What a nanobody needs to hold the C-terminal domain of minor tail protein gp31

The target is the C-terminal domain-containing minor tail protein gp31 from Paracoccus, possibly one domain of it: MAISQTTVTGSFKTPANTDARVMAVIFRLIGSDFENGELVTVNSVPSLVDPDNGDFQITVWPNDKGSRGGTSYNVTYIFDDASVVTGLSNVIVRYSPDPWTLEDLDFQMRASRQLAQRQIREVTAAQFDALTSPDPNTVYLIIG
The binder is a nanobody, numbered here sequentially along its chain, and it starts as: EVQLVESGGGLVQAGGSLRLSCVASGIDDENHPFAWYRQPPGNERDWVATILDDDTRFADSVKGRFTVSRDNAKNTLYLQMNSLEPEDTATYYCWDVLDGIWGQGTLVTVSS

This is the structural model for those sequences.
Amino acid sequence: MAISQTTVTGSFKTPANTDARVMAVIFRLIGSDFENGELVTVNSVPSLVDPDNGDFQITVWPNDKGSRGGTSYNVTYIFDDASVVTGLSNVIVRYSPDPWTLEDLDFQMRASRQLAQRQIREVTAAQFDALTSPDPNTVYLIIG
Amino acid sequence: EVQLVESGGGLVQAGGSLRLSCVASGIDDENHPFAWYRQPPGNERDWVATILDDDTRFADSVKGRFTVSRDNAKNTLYLQMNSLEPEDTATYYCWDVLDGIWGQGTLVTVSS
Repeated sequence: MAISQTTVTGSFKTPANTDARVMAVIFRLIGSDFENGELVTVNSVPSLVDPDNGDFQITVWPNDKGSRGGTSYNVTYIFDDASVVTGLSNVIVRYSPDPWTLEDLDFQMRASRQLAQRQIREVTAAQFDALTSPDPNTVYLIIG
Repeated sequence: EVQLVESGGGLVQAGGSLRLSCVASGIDDENHPFAWYRQPPGNERDWVATILDDDTRFADSVKGRFTVSRDNAKNTLYLQMNSLEPEDTATYYCWDVLDGIWGQGTLVTVSS
């Protein structure tokens, strides 16, 4: 195989009184790229979740091995009641010889978003007008 | 375009066996998870089993009695049901986990 692989693991903890459990995790590659001249177009990589302990392990193509850049993964959780829940969006999975956890990826995504994006603060028009020194790094969404 | 057609349902005596089939058209990837669900009369649809490649998982209520398999050459999923009980009476559906597509269902009735 000429295409790199990296591992993501996780464990879903379901409270005893919960009616549904996560049955599967889907990593969907958004975009396409090349690694060493090989086109990477894997659309969806599924893994089943162990119903007894909530563990899963999935092997995916790491985004930082692409020569073009600009790819990411959307992560979806499938529950045993057939409901589908969007998990992490636009996550970058970097190559690592050691497995990432979903918490590792989530933490990196949240930290990256805070460094790159402006803050949004919901305020009423009266609250905005009362500001004496609006934060230049904040976008104010007027809700009332 | 993915289409799922179940068959093999019918009337069977308690303790008996039945094999359901689900023919999946429009899919040529082994790495494609499918599931079996059942809906007892007057109740909600319940998960029964899931298959991805050789990885199979089962609801506690059917473990040890049901098995699931896939024939990739025929694009067909099977649910083998053994030691059937009246509580197994339901309409059985196959479900394409990735695409969210249901089959039409096949009725299984287990008489005491």
Everything here, structures and outcomes alike, is computed rather than measured: a model predicts each complex and judges how well the two partners fit.

The first trial makes two changes in CDR2, Leu52Gln/Arg57Gln, and the modelled interface improves. In the starting design, Leu52 packs against the target's Pro46, Ser47 and Leu48, while Arg57 lies against Leu48 and Pro51. As glutamine, residue 52 still touches Leu48 and now hydrogen-bonds through its side chain to the backbone of Pro46 and Leu48. Gln57 keeps Arg57's packing and adds a hydrogen bond to the backbone of Val49. There is a price: the binder's Lys63 loses its salt bridge with the target's Asp52. A plausible reason for the gain is that an uncharged amide can pack and hydrogen-bond at once, though the trial cannot say which glutamine matters more. Both are carried forward, so this double variant becomes the parent sequence.

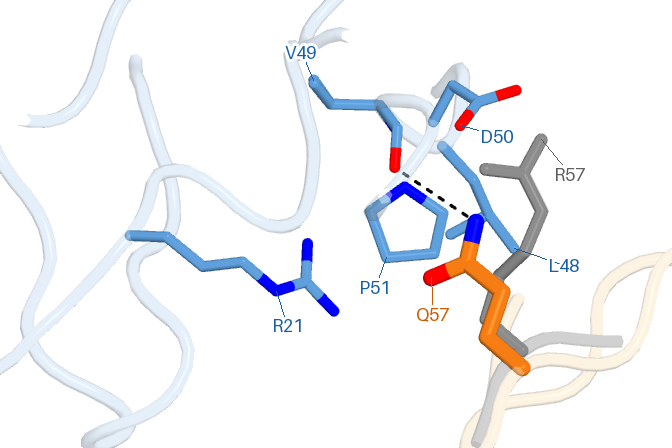
Arg57Gln in CDR2, with the old side chain in gray, the new one in orange, and the target's Arg21, Leu48, Val49, Asp50 and Pro51 in blue. Dashes in these pictures mark polar contacts in a single prediction; the discussion ignores those that don't recur across predictions.

The next trial pairs Gln57Tyr in CDR2 with Asp99Arg in CDR3, and the design is far less likely to bind, by the model. In the parent sequence, Gln57 packs on Leu48 and Pro51 and bonds to the backbone of Val49, whereas Asp99 has no lasting contact with the target. With both changes in place, the model can no longer settle on how the partners dock. Tyrosine is bulky and aromatic where a slim amide sat, and arginine reverses a charge. Either could be responsible, and nothing here separates them. The parent sequence stays as it was.

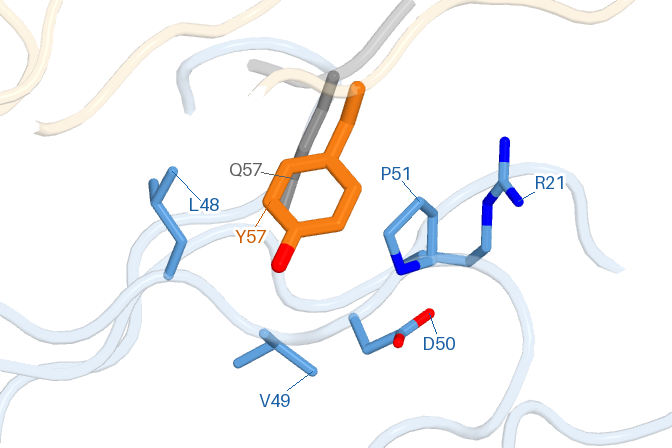
Gln57Tyr, shown with the target's Arg21, Leu48, Val49, Asp50 and Pro51.

Now a single change in CDR3, Val97Ala. It is predicted to bind much more weakly. Val97 sits against two greasy target residues, Met23 and Ile78. Alanine is also nonpolar but smaller, and with it the model finds no docking arrangement it trusts. The likely reason is lost hydrophobic surface: alanine offers less to fill the space beside Met23 and Ile78. The parent sequence keeps its valine.

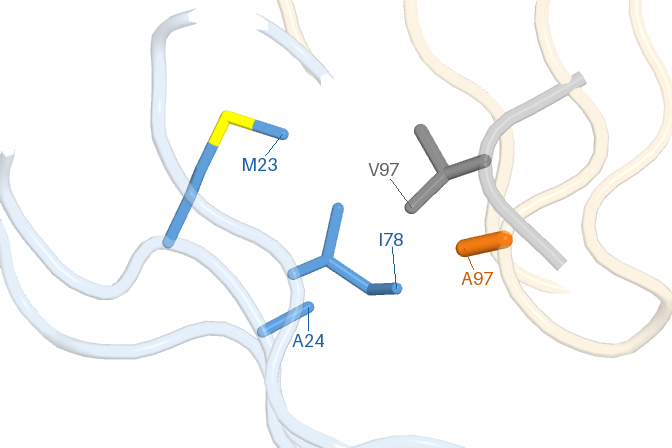
Val97Ala in CDR3, beside the target's Met23, Ala24 and Ile78.

In the fourth trial the changes are Asp55Ser in CDR2 and Leu98Lys in CDR3, and the modelled interface deteriorates badly. Asp55 rests on the target's Leu48. Leu98 does more: its side chain packs on Ile26, Ser44 and Pro46, while its own backbone hydrogen-bonds to Arg28. No dependable placement survives the double change. Lysine brings a positive charge to a largely nonpolar spot near the target's Arg28, which may well be unwelcome, but the serine came along too, so the blame cannot be assigned. Neither change is kept.

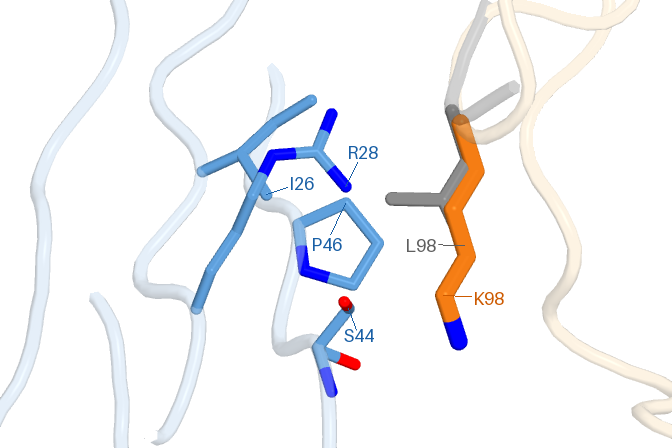
Leu98Lys, laid onto the earlier design's pose, with the target's Ile26, Arg28, Ser44 and Pro46.

The same CDR3 position is changed again, this time alone, as Leu98Met. By the model, binding is about as likely as before. Met98 reproduces what Leu98 does, packing on Ile26, Ser44 and Pro46 and keeping the backbone hydrogen bond to Arg28. Elsewhere the shifts are small: the binder's Trp47 picks up Arg21, and its Tyr37 lets go of Ala82. Methionine is nonpolar and similar in size to leucine, which probably explains the even result. With no gain to bank, the parent sequence retains Leu98.

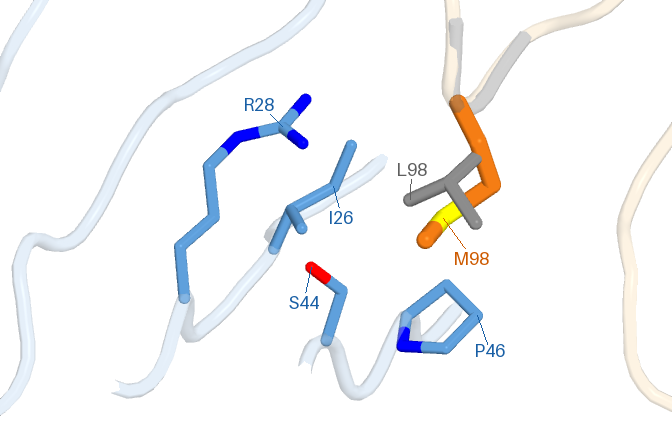
Leu98Met, with the target's Ile26, Arg28, Ser44 and Pro46.

Next come Pro33Val in CDR1 and Asp55Lys in CDR2, and the prediction hardly moves. Pro33 packs on the target's Pro46; Val33 does so too and reaches Leu48. Lys55, by contrast, has only a marginal contact with Leu48, where Asp55 had packed, and the binder's Trp95 loses its hold on Met23. One nonpolar side chain replacing another at 33 is easy to accept. Since the two changes came together, however, a small benefit from one could be hiding a small cost from the other. The parent sequence is unchanged.

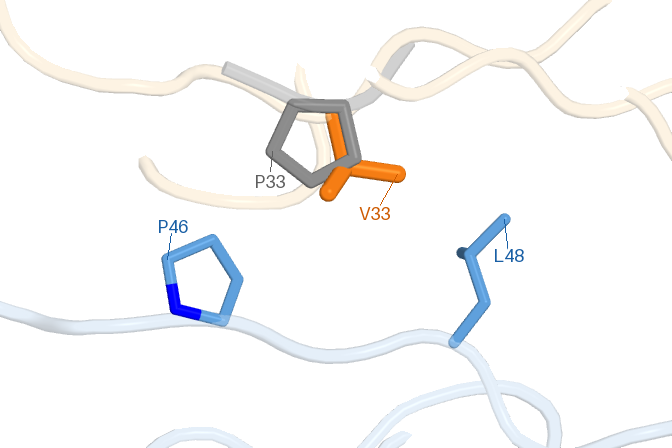
Pro33Val in CDR1, facing the target's Pro46 and Leu48.

The seventh trial combines two changes already seen, Gln57Tyr/Val97Ala, and this variant is predicted to bind far more weakly. Gln57 gives up its place against Leu48 and Pro51 and its bond to the backbone of Val49; Val97 gives up Met23 and Ile78. Once more the complex has no pose the model stands behind. Val97Ala did comparable damage by itself, so the smaller side chain could account for this result, and what Tyr57 adds remains unknown. Both positions revert.

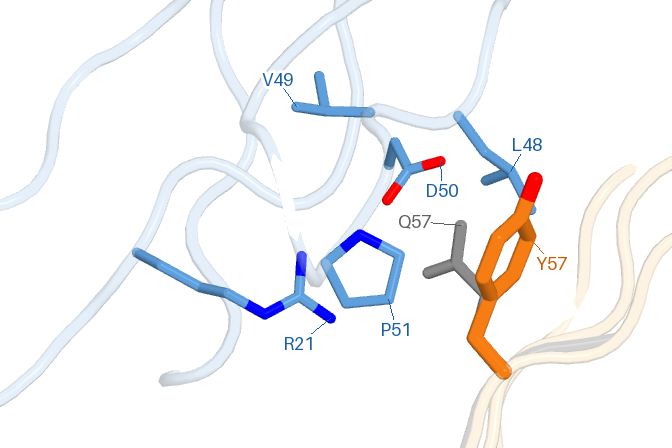
Gln57Tyr, laid onto the earlier design's pose, with the target's Arg21, Leu48, Val49, Asp50 and Pro51.

Back in CDR1, Pro33Met is tried alone, and the modelled interface comes out level with its parent. The longer methionine spreads over more of the target, touching Ala24, Pro46, Ser47 and Leu48 where proline touched only Pro46. Gln52 also packs on Pro46, while Trp95 drops Met23. So wider contact does not translate into a better prediction, perhaps because the gain on one side is offset by the loss on the other. Pro33 stays in the parent sequence.

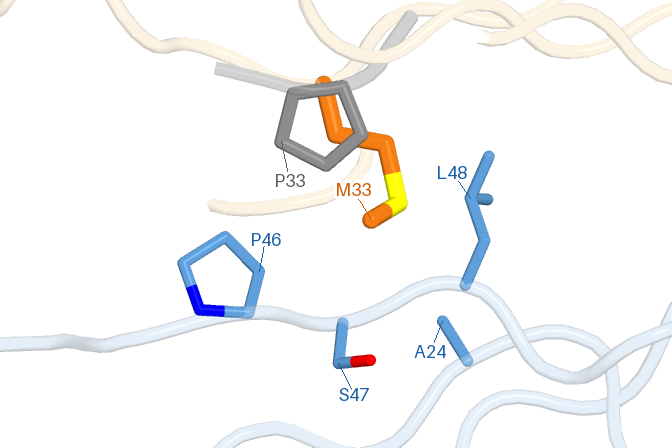
Pro33Met, with the target's Ala24, Pro46, Ser47 and Leu48.

Trial nine joins Gln57Leu in CDR2 to Val97Phe in CDR3, and the result is much less likely to bind, by the model. Leu57 still packs on Leu48 and Pro51 but lacks the polar group that bonded to Val49's backbone. Phe97 keeps Met23 and Ile78 and adds Ala24 and Ile26. Meanwhile the neighboring Trp95 leaves Met23 and moves onto Val84. Phenylalanine may simply be too large for this spot, though the lost hydrogen bond at 57 is an equally open explanation. The parent sequence carries on with Gln57 and Val97.

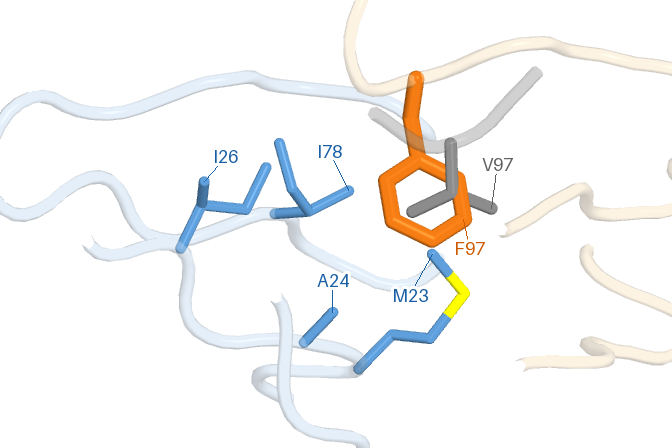
Val97Phe, with the target's Met23, Ala24, Ile26 and Ile78.

Leu98Pro, a lone change in CDR3, is next, and the modelled interface deteriorates sharply. Leu98 had combined side-chain packing on Ile26, Ser44 and Pro46 with a backbone hydrogen bond to Arg28. With proline, the model offers no reliable arrangement at all. Proline is nonpolar, so polarity is not the issue; its ring stiffens the backbone, and that may disturb a loop whose backbone takes part in binding. Leucine remains.

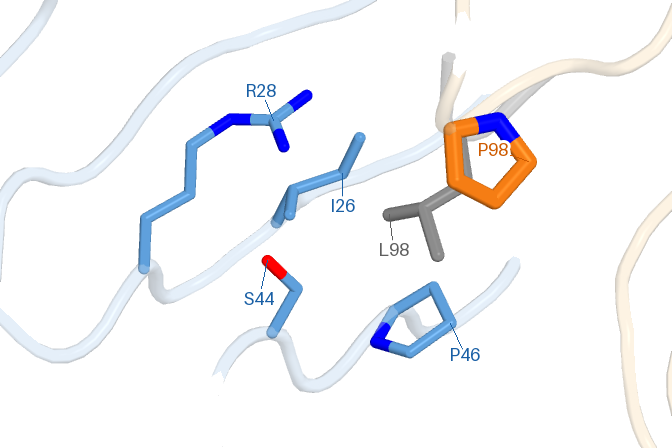
Leu98Pro, laid onto the earlier design's pose, near the target's Ile26, Arg28, Ser44 and Pro46.

The eleventh trial sets Pro33Thr beside Leu98Met, and binding is predicted to be far weaker. Thr33 only grazes Pro46 and Leu48. Met98 keeps Pro46 and the backbone bond to Arg28 but loses Ile26 and Ser44, and Gln52 no longer bonds to the backbone of Leu48. Met98 alone made no real difference earlier, so suspicion falls on the small, more polar threonine, or on the pairing itself. The parent sequence takes up neither.

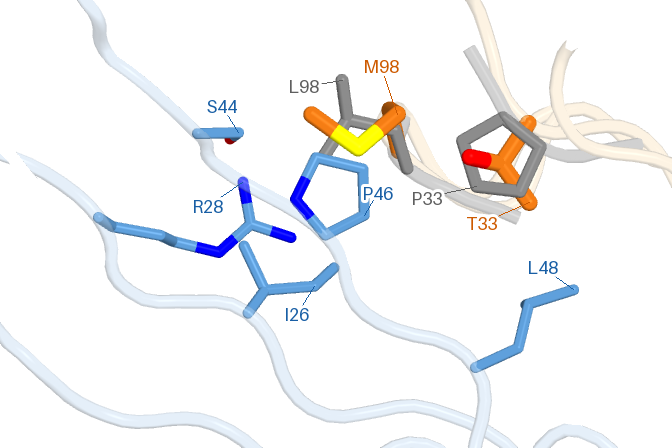
Pro33Thr and Leu98Met together, with the target's Ile26, Arg28, Ser44, Pro46 and Leu48.

Asp55Tyr in CDR2 is tested alone, and it makes the design far less likely to bind, by the model. Yet Tyr55 still packs on Leu48, just as Asp55 does, and the only other difference is that Leu98 loses Ser44. These contacts do not explain so large a fall. Tyrosine's bulk might strain the surroundings, but that is only a guess. Asp55 is retained.

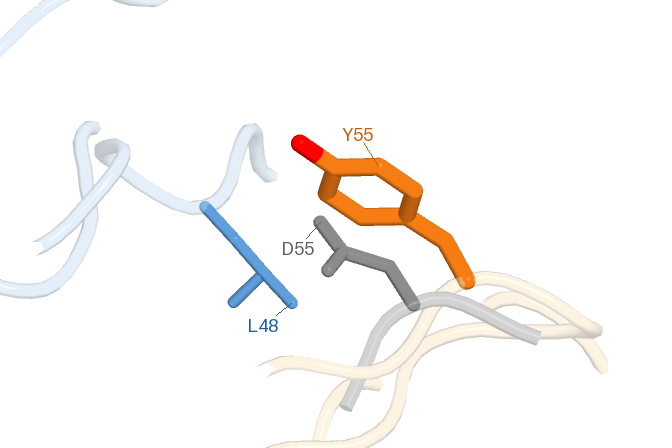
Asp55Tyr in CDR2, with the target's Leu48.

The following trial changes one of the glutamines from the first: Gln52Glu. The modelled interface deteriorates severely. Gln52 bonds through its side chain to the backbone of Pro46 and Leu48 and packs on Leu48; with glutamate, the docking is no longer resolved with any confidence. The two side chains are almost the same size, so the likeliest culprit is the negative charge that replaces a neutral amide. The parent sequence keeps Gln52.

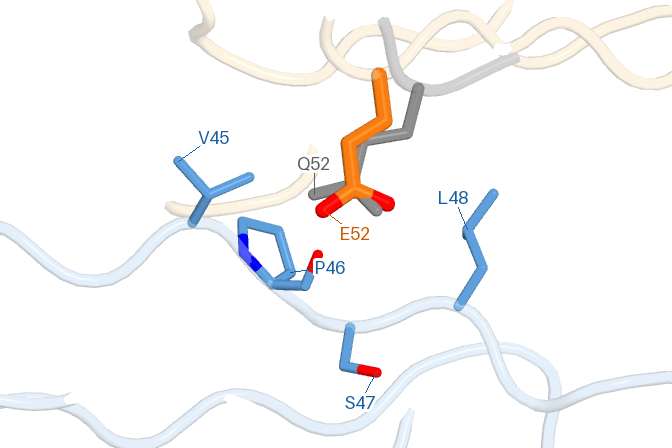
Gln52Glu, with the target's Val45, Pro46, Ser47 and Leu48.

At position 33 again, Pro33Ile is predicted to bind about as tightly as its parent. Ile33 packs on Pro46 and extends to Ser47 and Leu48. As with methionine, the broader contact brings no visible benefit; a nonpolar side chain seems to suffice here, whatever its exact shape. Proline stays.

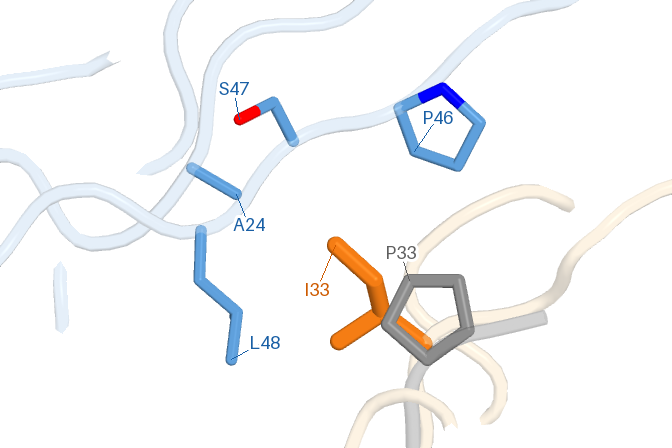
Pro33Ile, with the target's Ala24, Pro46, Ser47 and Leu48.

Position 98 returns with Leu98Val, and this variant is predicted to bind more tightly. Val98 packs on Ile26 and Pro46 and keeps the backbone hydrogen bond to Arg28, while the contact with Ser44 disappears. A smaller nonpolar side chain may fit the spot more comfortably, although the contacts alone, one fewer than before, would not have foretold a gain. The change is adopted, and the parent sequence now carries Gln52, Gln57 and Val98.

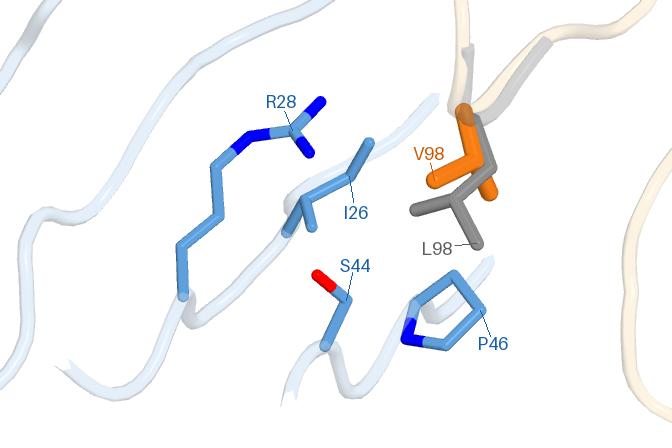
Leu98Val in CDR3, with the target's Ile26, Arg28, Ser44 and Pro46.

On this new parent, Asn31Asp in CDR1 is combined with Gly100Asn in CDR3, and the design is much less likely to bind, by the model. Asn31 has only a fleeting touch on Pro46, and Asp31 has the same; residue 100 makes no steady contact before or after. The contacts therefore leave the drop unexplained. An added negative charge, or a side chain where glycine had none, could each be harmful. Both changes are dropped.

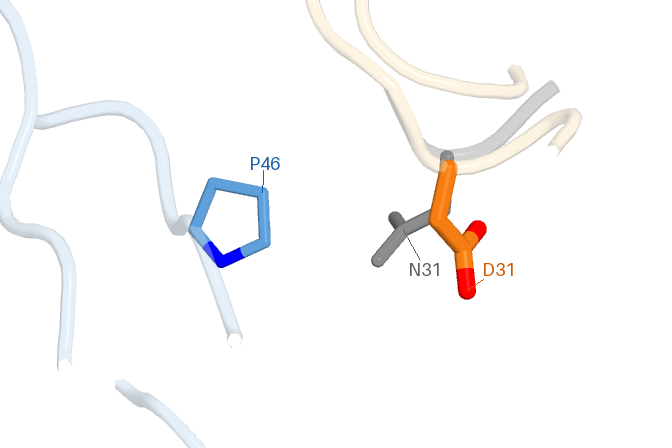
Asn31Asp in CDR1, near the target's Pro46.

Then comes Asp53Leu in CDR2 with Val97Ala in CDR3, and the variant is predicted to bind far more weakly. Asp53 has no settled contact to lose, whereas Val97 packs on Met23 and Ile78. The model again fails to place the complex convincingly. The shorter alanine was harmful alone in the earlier parent, so it may be enough to explain this; the effect of Leu53 cannot be read. The parent sequence stands.

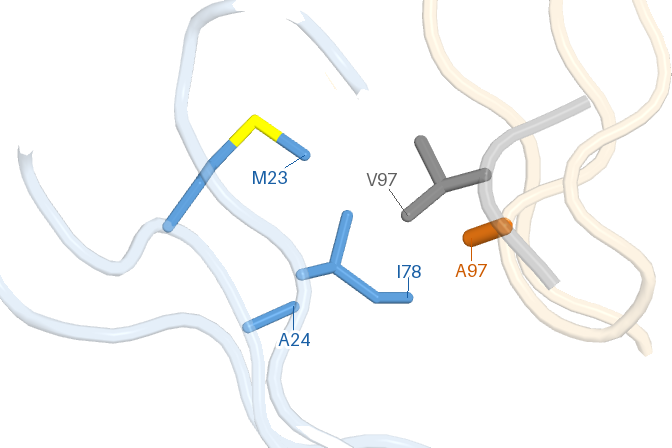
Val97Ala, with the target's Met23, Ala24 and Ile78.

The best design overall is therefore the one carrying Leu52Gln, Arg57Gln and Leu98Val, predicted to bind far better than the start, though the model is only moderately confident in its interface: EVQLVESGGGLVQAGGSLRLSCVASGIDDENHPFAWYRQPPGNERDWVATIQDDDTQFADSVKGRFTVSRDNAKNTLYLQMNSLEPEDTATYYCWDVVDGIWGQGTLVTVSS

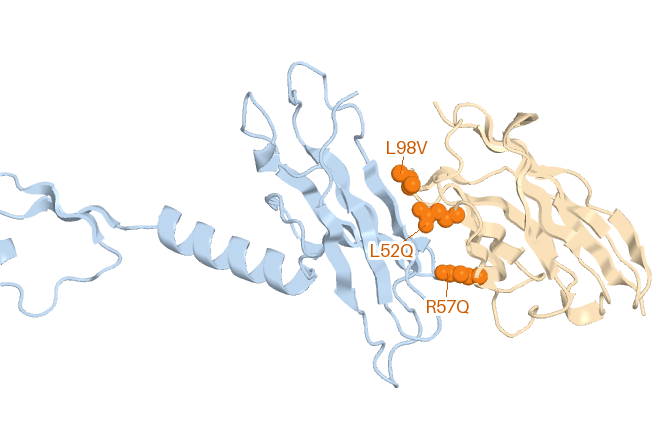
The whole final complex, with the target in pale blue, the binder in pale orange, and the side chains that differ from the start as orange spheres.

What does this target want from a binder? In CDR3, the predictions favor a mid-sized nonpolar side chain at 97, against Met23 and Ile78: alanine fails alone, and phenylalanine fails in company. At 98 they favor valine, with leucine and methionine close behind, against Ile26 and Pro46. Proline is best avoided there, and lysine is doubtful, having been tried only alongside another change. In CDR2, they favor a neutral amide at 52, reaching the backbone of Pro46 and Leu48, and disfavor glutamate. Glutamine at 57 belongs to the best design, but its own share is untested, as is the separate harm of tyrosine or leucine. At 55, tyrosine is disfavored. In CDR1, position 33 accepts proline, methionine or isoleucine, and apparently valine, over Pro46; threonine is suspect. Trp47, Trp95 and Trp102, with Tyr37, supply further contacts around Met23, Ile78, Asp80 and Ala82, but none was varied, so their importance is inferred from position alone. Above all, the predictions favor a good fit over sheer contact: several changes that touch more of the target gain nothing.